Mutating a nanobody against a DUF3240 protein

The target was a DUF3240 domain-containing protein from Alteromonadaceae.

Target sequence: MALTQNDLMLVAIVPEDLKDKVVDTLMGETFISGFSLAKIQGFSKEHSHYNIREQVEGYRDFFRFEVLHQASTSEQLCELLGKTNNDKRIRYWILPLIEAGVL

Starting nanobody sequence: EVQLVESGGGLVQPGGSLTLSCAASGFTVSSARMAWYRQAPGKKRELVAGIKIDGSTKYMDSVKGRFTISRDNAKNSVYLQMNSLRAEDTAVYYCAATIVIRGVTEIYIKYWGQGTLVTVSS

Computed backbone of the complex, before any changes:
């Protein structure tokens, strides 16, 4: 299992308007072998009134990205995503992995 | 099974030209994002040129106007035309594919070829 050495997962909650930029940015990096994303709805008190639909429903459209990576590249990954987002609208957290592989 | 096989590398004089080829199997090149990367000795691998599914292209600054990426869907192949070659273009060139699996969850998987050596020297 240590052959891949992917030992962390970055989870990023990306606003819909940044989705394509984040995808393009991740695809351009050699240290990322792949990633996944899914559309989600999130509730945000501070930004819940950006448009009429979001204000009425209380939800916003976001994409949840999951990026497996090595601990040695974690700072580089965070810096990379920070460049896509001048107004600090990407929330993220990093989870340790016990094991990753292919069955 | 996804495979990428590069060819066309070799020794060329400065100012010369080469065409690199990447034959793909296990997927259709028109449905993937295709790219060429290069790695010089002791340096990190860097993106040289890319072509997206819609056919739009992107180049690193130092190769703009000299290199052209293209795609031949009938041969399921991607090419890199390299003109006005310089010593700093010496590197192993890698073909890369990013396959996107669409659905509720989108999955992006990157595959690499074995590489082909380009040496630019007098």
């Amino acid at each position: 299992m240590a052959l891949t050495q992917n030992d962390l997962m970055l989870v990023a909650i990306v606003p819909e308007d940044l989705k394509d930029k984040v995808v393009d940015t991740l695809m351009g990096e050699t240290f990322i072998s792949g990633f996944s994303l899914a559309k989600i709805q999130g509730f945000s008190k501070e930004h819940s009134h950006y448009n009429i639909r979001e204000q009425v429903e209380g939800y916003r459209d976001f994409f949840r990205f999951e990026v497996l990576h090595q601990a040695s590249t974690s700072e580089q990954l965070c810096e990379l995503l920070g460049k896509t987002n001048n107004d600090k609208r990407i929330r993220y957290w990093i989870l340790p992995l016990i094991e990753a592989g292919v069955l | 099974e996804v495979q990428l096989v590069e060819s066309g590398g070799g020794l060329v004089q400065p100012g010369g030209s080469l065409t690199l080829s990447c034959a793909a199997s296990g997927f259709t090149v028109s449905s993937a994002r295709m790219a060429w990367y290069r790695q010089a000795p002791g340096k990190k691998r860097e993106l040289v040129a890319g072509i997206k599914i819609d056919g739009s292209t992107k180049y690193m600054d130092s190769v703009k106007g000299r290199f052209t990426i293209s795609r031949d869907n009938a041969k399921n192949s991607v090419y890199l035309q390299m003109n006005s070659l310089r010593a700093e273009d010496t590197a192993v060139y890698y073909c890369a594919a990013t396959i996107v699996i669409r659905g509720v969850t989108e999955i992006y998987i990157k595959y690499w070829g074995q590489g082909t050596l380009v040496t630019v020297s007098s």

All structures and binding effects described here were computed, and none was measured.

The first variant carried Val104Phe in the nanobody's CDR3 (numbering is sequential along each chain), and its predicted affinity for the target was reduced. Val104 had sat at the edge of the interface, just grazing the target's Leu37, Ala38 and Lys39. With phenylalanine there, the complex could not be modelled reliably, so I can only suggest that the ring was too bulky for that edge. The starting sequence remained the working design.

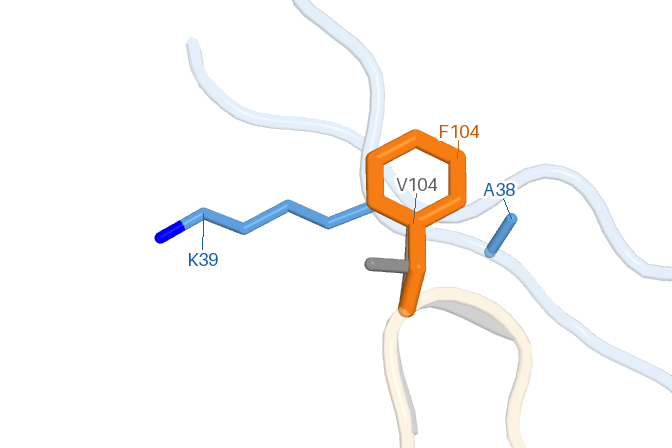
Val104Phe beside the target's Ala38 and Lys39, with the old side chain in gray, the new one in orange and target residues in blue. Each close-up shows one of several predicted models, with close polar atoms joined by dashes; the description keeps to bonds found in a majority of the models.

With Ile107Val, also in CDR3, predicted binding stayed about level. Isoleucine had only brushed Phe35 and Ser36 on a strand of the target, and valine did the same. Both are hydrophobic and beta-branched, and the extra carbon of isoleucine seemed to contribute little. The mutation was not kept.

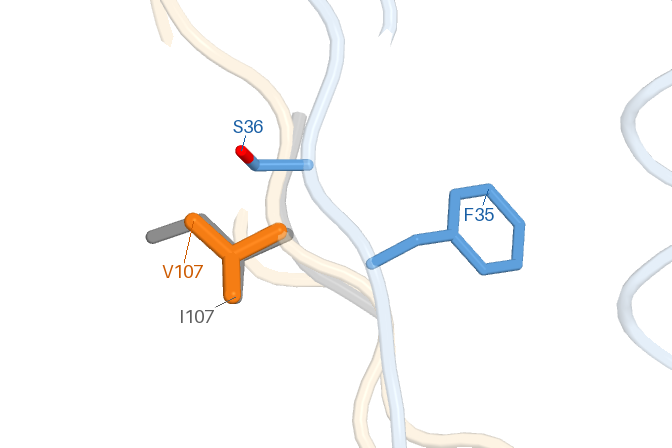
Ile107Val next to Phe35 and Ser36 of the target.

Arg33Gln, in CDR1, left the nanobody about as good a binder in the prediction. The arginine had formed a salt bridge with the target's Asp24 and leaned against Met27 on the same helix. Glutamine kept the methionine contact and gave up the charge pair, which suggested that this salt bridge was worth little, as is common where water competes for the charges. The working design retained Arg33.

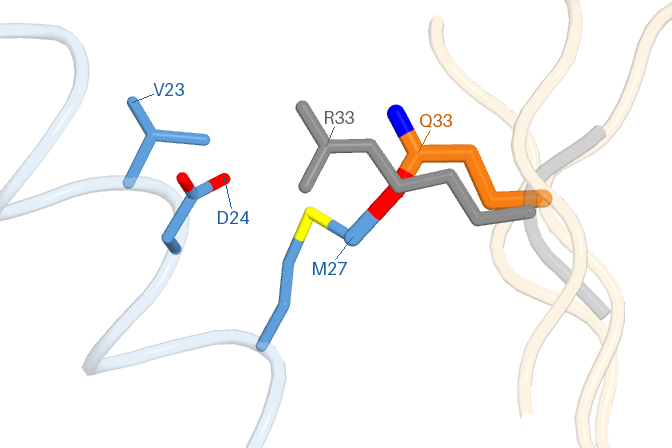
Arg33Gln with the target's Val23, Asp24 and Met27.

Computed affinity after Thr98Ser, in CDR3, was essentially unchanged. Threonine had rested against the target's Met27, whereas serine, lacking the methyl group, hardly reached it. The nanobody's Arg33 also lost its contact with that methionine. Apparently neither contact was critical, but with nothing gained, Thr98 stayed.

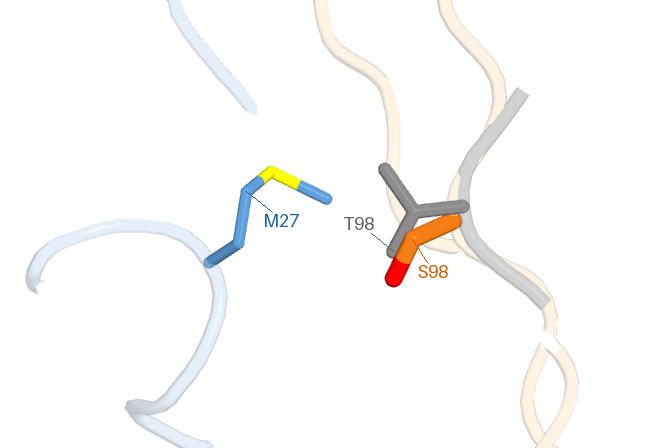
Thr98Ser beside Met27 of the target.

Given Glu106Tyr, modelled binding dropped sharply. This CDR3 glutamate had made a salt bridge with the target's Lys19, lain against its Leu37 and shared a main-chain hydrogen bond with that leucine. The tyrosine variant had no dependable placement on the target. Loss of the charge and the bulk of the ring were both plausible causes, and the variant was discarded.

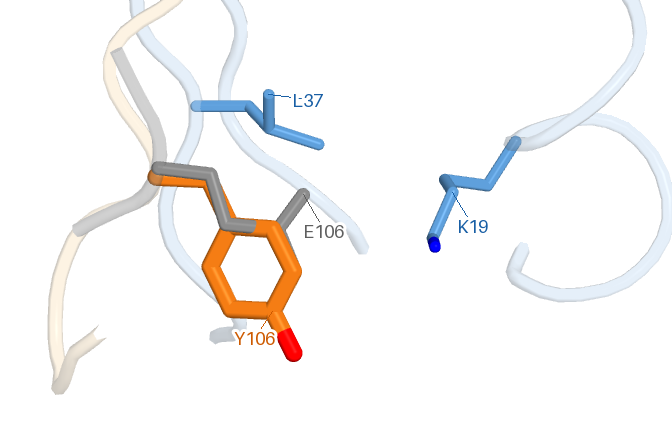
Glu106Tyr with the target's Lys19 and Leu37.

Lys52His in CDR2, together with Thr98Tyr in CDR3, left the nanobody a weaker predicted binder. Lys52 had paired with the target's Asp24, and Thr98 had contacted its Met27. A mostly neutral histidine would replace lysine poorly in a salt bridge, and tyrosine needs far more room than threonine. The new complex was too uncertain to show either effect, so neither mutation could be blamed alone. Both were dropped.

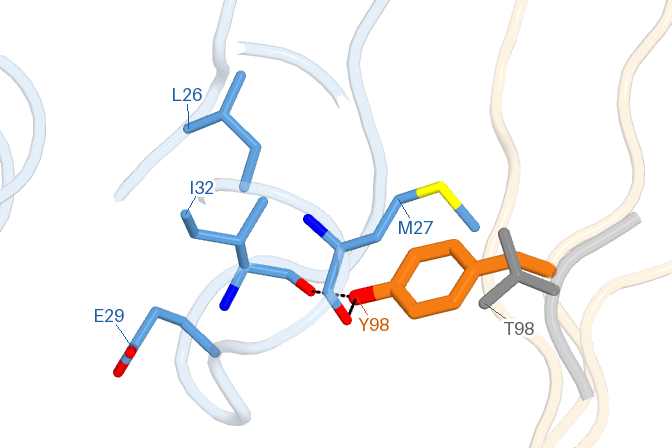
Thr98Tyr among Leu26, Met27, Glu29 and Ile32 of the target.

After the CDR3 pair Val104Pro and Ile109Leu, predicted affinity improved. Pro104 skimmed the target's Leu37, Ala38 and Lys39 much as valine had, and Leu109 kept a light touch on the target's Ser33 while adding one on Gly34. Such small differences did not explain the gain. Proline restricts the backbone and may have steadied the loop in its bound shape, but the mutations were never tested apart. Both entered the working design.

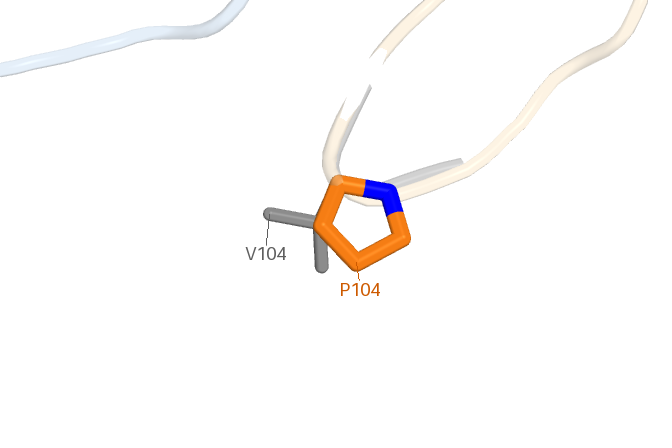
Val104Pro, with no target residue near enough to be drawn.

When Ile107Val was tried on this new background, computed binding again held roughly level. Either side chain made only glancing contact with the target's Phe35 and Ser36, so the nearby mutations did not appear to have given this position a larger role. Ile107 was retained.

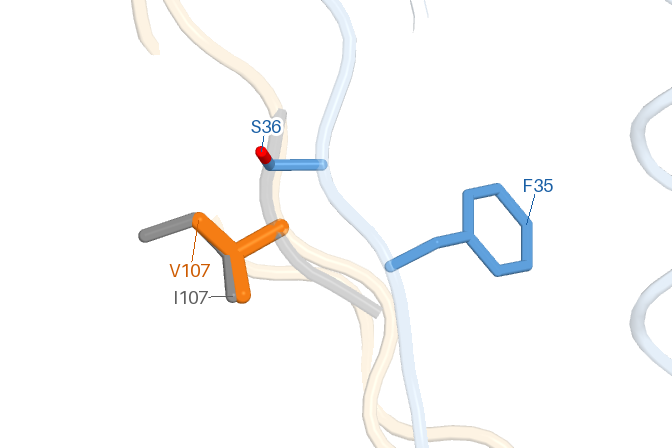
Ile107Val on the updated working design, beside the target's Phe35 and Ser36.

Thr105Ile combined with Glu106Asp made for a weaker binder in the prediction. Thr105 had lain loosely along the target's Ser36, Leu37 and Ala38. Glu106 still had its packing and main-chain hydrogen bond with that leucine, although the working design no longer showed the salt bridge to the target's Lys19. The variant could not be placed with confidence. Aspartate keeps the charge but is shorter and may have covered the leucine less well, though the isoleucine could equally have been responsible. Neither was carried forward.

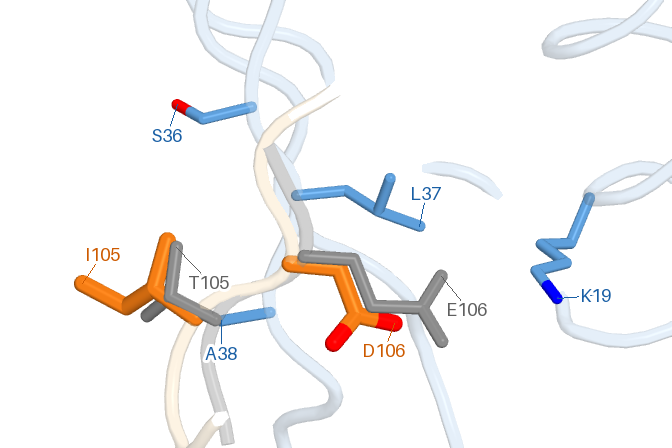
Glu106Asp and Thr105Ile with Lys19, Ser36, Leu37 and Ala38 of the target.

Predicted affinity after Glu106Tyr, now made on the updated working design, was again greatly reduced. No trustworthy complex emerged, and the mutation was rejected. This time the glutamate had no modelled salt bridge to lose, only its packing and backbone hydrogen bond with the target's Leu37. That made a poor fit of the ring against the strand a likelier explanation than a broken charge pair alone.

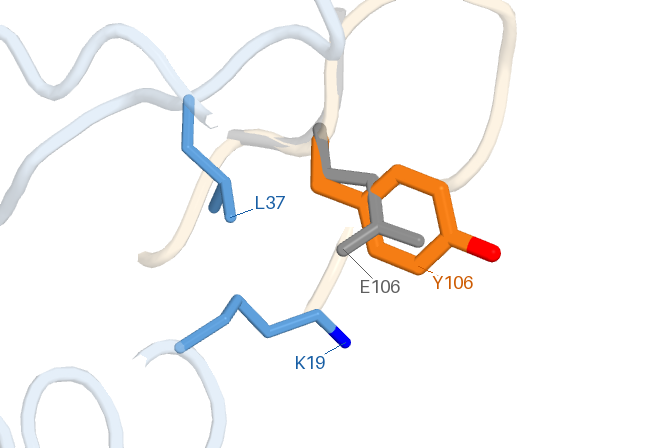
Glu106Tyr on the updated working design, near the target's Lys19 and Leu37.

With Glu106Phe, computed binding fell steeply as well. The glutamate's contacts with the target's Leu37 once more gave way to an unreliable model. Since phenylalanine is tyrosine without the hydroxyl, that group was unlikely to have been the problem. The position seemed to prefer a slender, flexible, acidic side chain to an aromatic one, and Glu106 stayed.

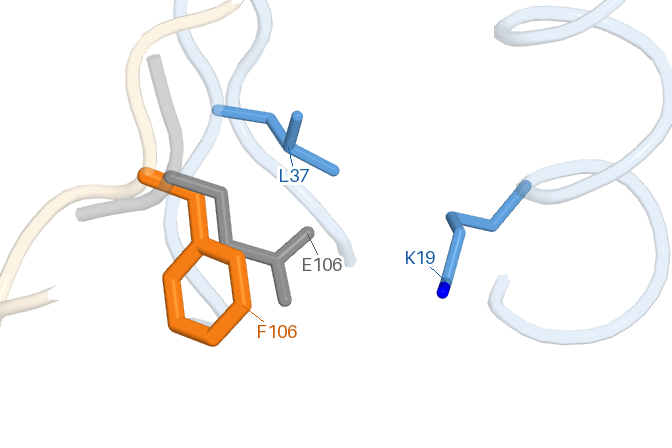
Glu106Phe alongside Lys19 and Leu37 of the target.

Thr98Ile left the nanobody an about equally good predicted binder. Isoleucine sat against the target's Met27 as threonine had. Around it, the nanobody's Arg33 lost contact with that methionine, while its Lys110 gained one and also hydrogen-bonded to the backbone of the target's Glu29. These shifts may simply have offset each other. The working design kept threonine.

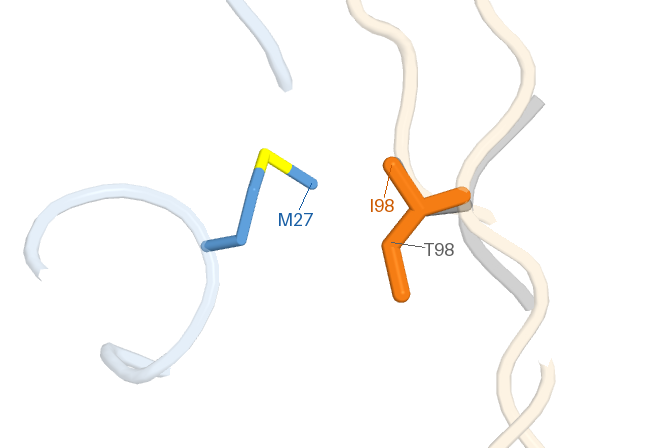
Thr98Ile against the target's Met27.

Modelled affinity after Lys110Asn, near the end of CDR3, improved. Lysine had hydrogen-bonded to the backbone of the target's Met27, and the shorter asparagine bonded instead to the backbone of Leu26 and Ile32, on either side of the turn out of the target's helix. The packing and main-chain hydrogen bond with the target's Ser33 were preserved.

The nanobody's framework also engaged, with Tyr37 and Trp112 meeting the target's Gly28, although its Lys44 came close to the like charge of the target's Lys83. My reading was that a compact, neutral residue let the two surfaces settle closer together. Asn110 joined the working design.

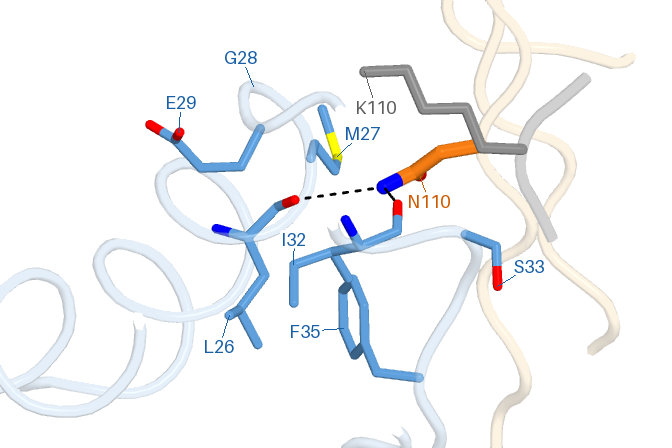
Lys110Asn amid the target's Leu26, Met27, Gly28, Glu29, Ile32, Ser33 and Phe35.

Given Asn110Tyr, predicted binding dropped a long way. Locally the tyrosine looked well connected: it hydrogen-bonded to the backbone of the target's Leu26 and Gly28, kept the main-chain bond with Ser33, and pressed against the target from Met27 to Glu29 and from Ile32 to Phe35. However, the nanobody's Tyr37 and Trp112 both lost the target's Gly28, and its Lys44 moved away from the target's Lys83. The large ring may have propped the framework off the surface, gaining contacts of its own at the expense of the overall fit. It was not adopted.

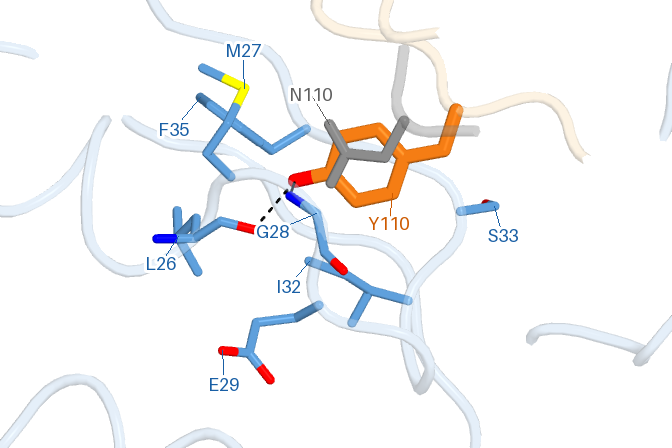
Asn110Tyr with Leu26 through Glu29, Ile32, Ser33 and Phe35 of the target.

Asn110Leu left the nanobody a stronger binder in the prediction. Leucine gave up asparagine's side-chain hydrogen bonds but kept the main-chain bond with the target's Ser33, and it nestled against that residue and the target's Met27, Ile32, Gly34 and Phe35. Unlike tyrosine, it preserved the framework contacts with the target's Gly28. This suggested a largely hydrophobic recess with room for a medium-sized side chain. The gain came despite the loss of the salt bridge between the nanobody's Arg33 and the target's Asp24, and Leu110 was carried forward.

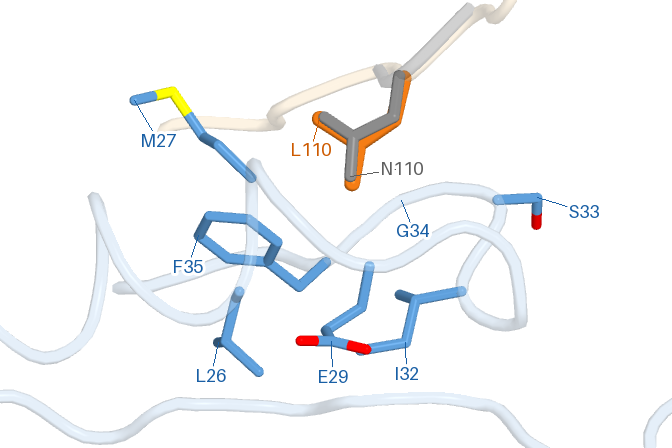
Asn110Leu surrounded by the target's Leu26, Met27, Glu29, Ile32, Ser33, Gly34 and Phe35.

After Thr105Asn and Leu109Asp together, computed affinity was much reduced. Both original residues had touched the target only lightly, Thr105 along its Ser36 to Ala38 and Leu109 at its Ser33 and Gly34. The variant yielded no reliable complex, so the contacts did not account for the size of the loss. Asparagine and aspartate are both poor strand formers, and either might have unsettled the stretch of CDR3 that paired with the target's backbone. The working design was left as it was.

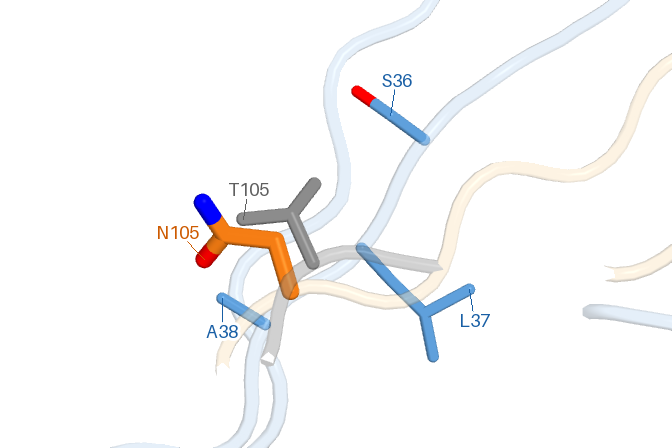
Thr105Asn near Ser36, Leu37 and Ala38 of the target.

With Thr105Leu and Tyr108Leu, modelled binding fell heavily. Thr105 had been peripheral, but Tyr108 had spanned Val23 and Met27 on the target's helix and Phe35 and Leu37 on its strand, while sharing a main-chain hydrogen bond with that phenylalanine. How the variant would sit remained uncertain. A leucine probably could not cover this broad hydrophobic patch as the ring had, although the mutation at position 105 may also have contributed. Neither was kept.

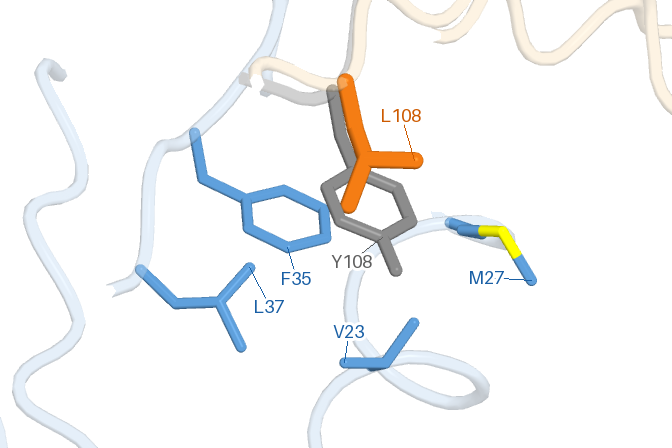
Tyr108Leu, with the variant laid onto the earlier design's pose, beside the target's Val23, Met27, Phe35 and Leu37.

The best design overall therefore carried Val104Pro, Ile109Leu and Lys110Leu, the last reached by way of asparagine. It was predicted to bind far better than the starting nanobody, with moderate confidence in the modelled interface.

Final nanobody sequence: EVQLVESGGGLVQPGGSLTLSCAASGFTVSSARMAWYRQAPGKKRELVAGIKIDGSTKYMDSVKGRFTISRDNAKNSVYLQMNSLRAEDTAVYYCAATIVIRGPTEIYLLYWGQGTLVTVSS

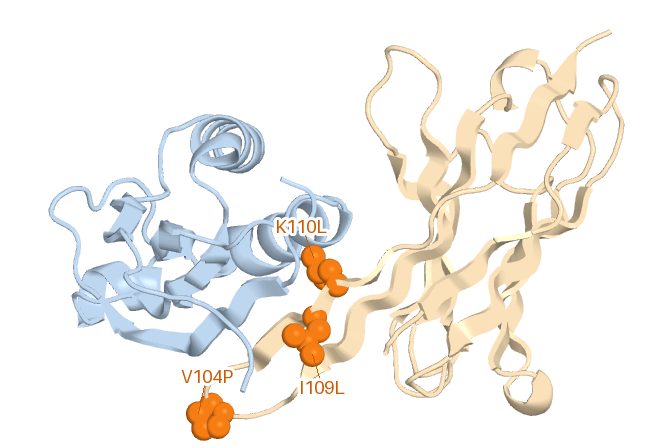
The whole final complex, with the target in pale blue, the nanobody in pale orange and the side chains that differ from the start as orange spheres.

For this target, the predictions favored a CDR3 running alongside the target's backbone, with nanobody positions 106, 108 and 110 making main-chain hydrogen bonds to the target's Leu37, Phe35 and Ser33, respectively. Their side chains carried the core of the interface. Position 106 did best with glutamate, and position 108 with a tyrosine across the hydrophobic patch between helix and strand, though that tyrosine was only replaced in a double mutant. Position 110 favored a medium-sized, uncharged residue, with leucine ahead of asparagine. Around this core, the nanobody's Thr98 met the target's Met27, and serine or isoleucine served about as well there, while framework residues Tyr37 and Trp112 lay against the end of the target's helix. Pro104 and Leu109 were favored as a pair.

The predictions argued against aromatic rings at nanobody positions 104, 106 and 110 and, less certainly because they came in pairs, against Lys52His with Thr98Tyr, Thr105Ile with Glu106Asp, and Thr105Asn with Leu109Asp. None of the starting salt bridges remained in the final model. What the predictions favored here was backbone pairing supported by hydrophobic side chains that filled the available space and still let the framework reach the target.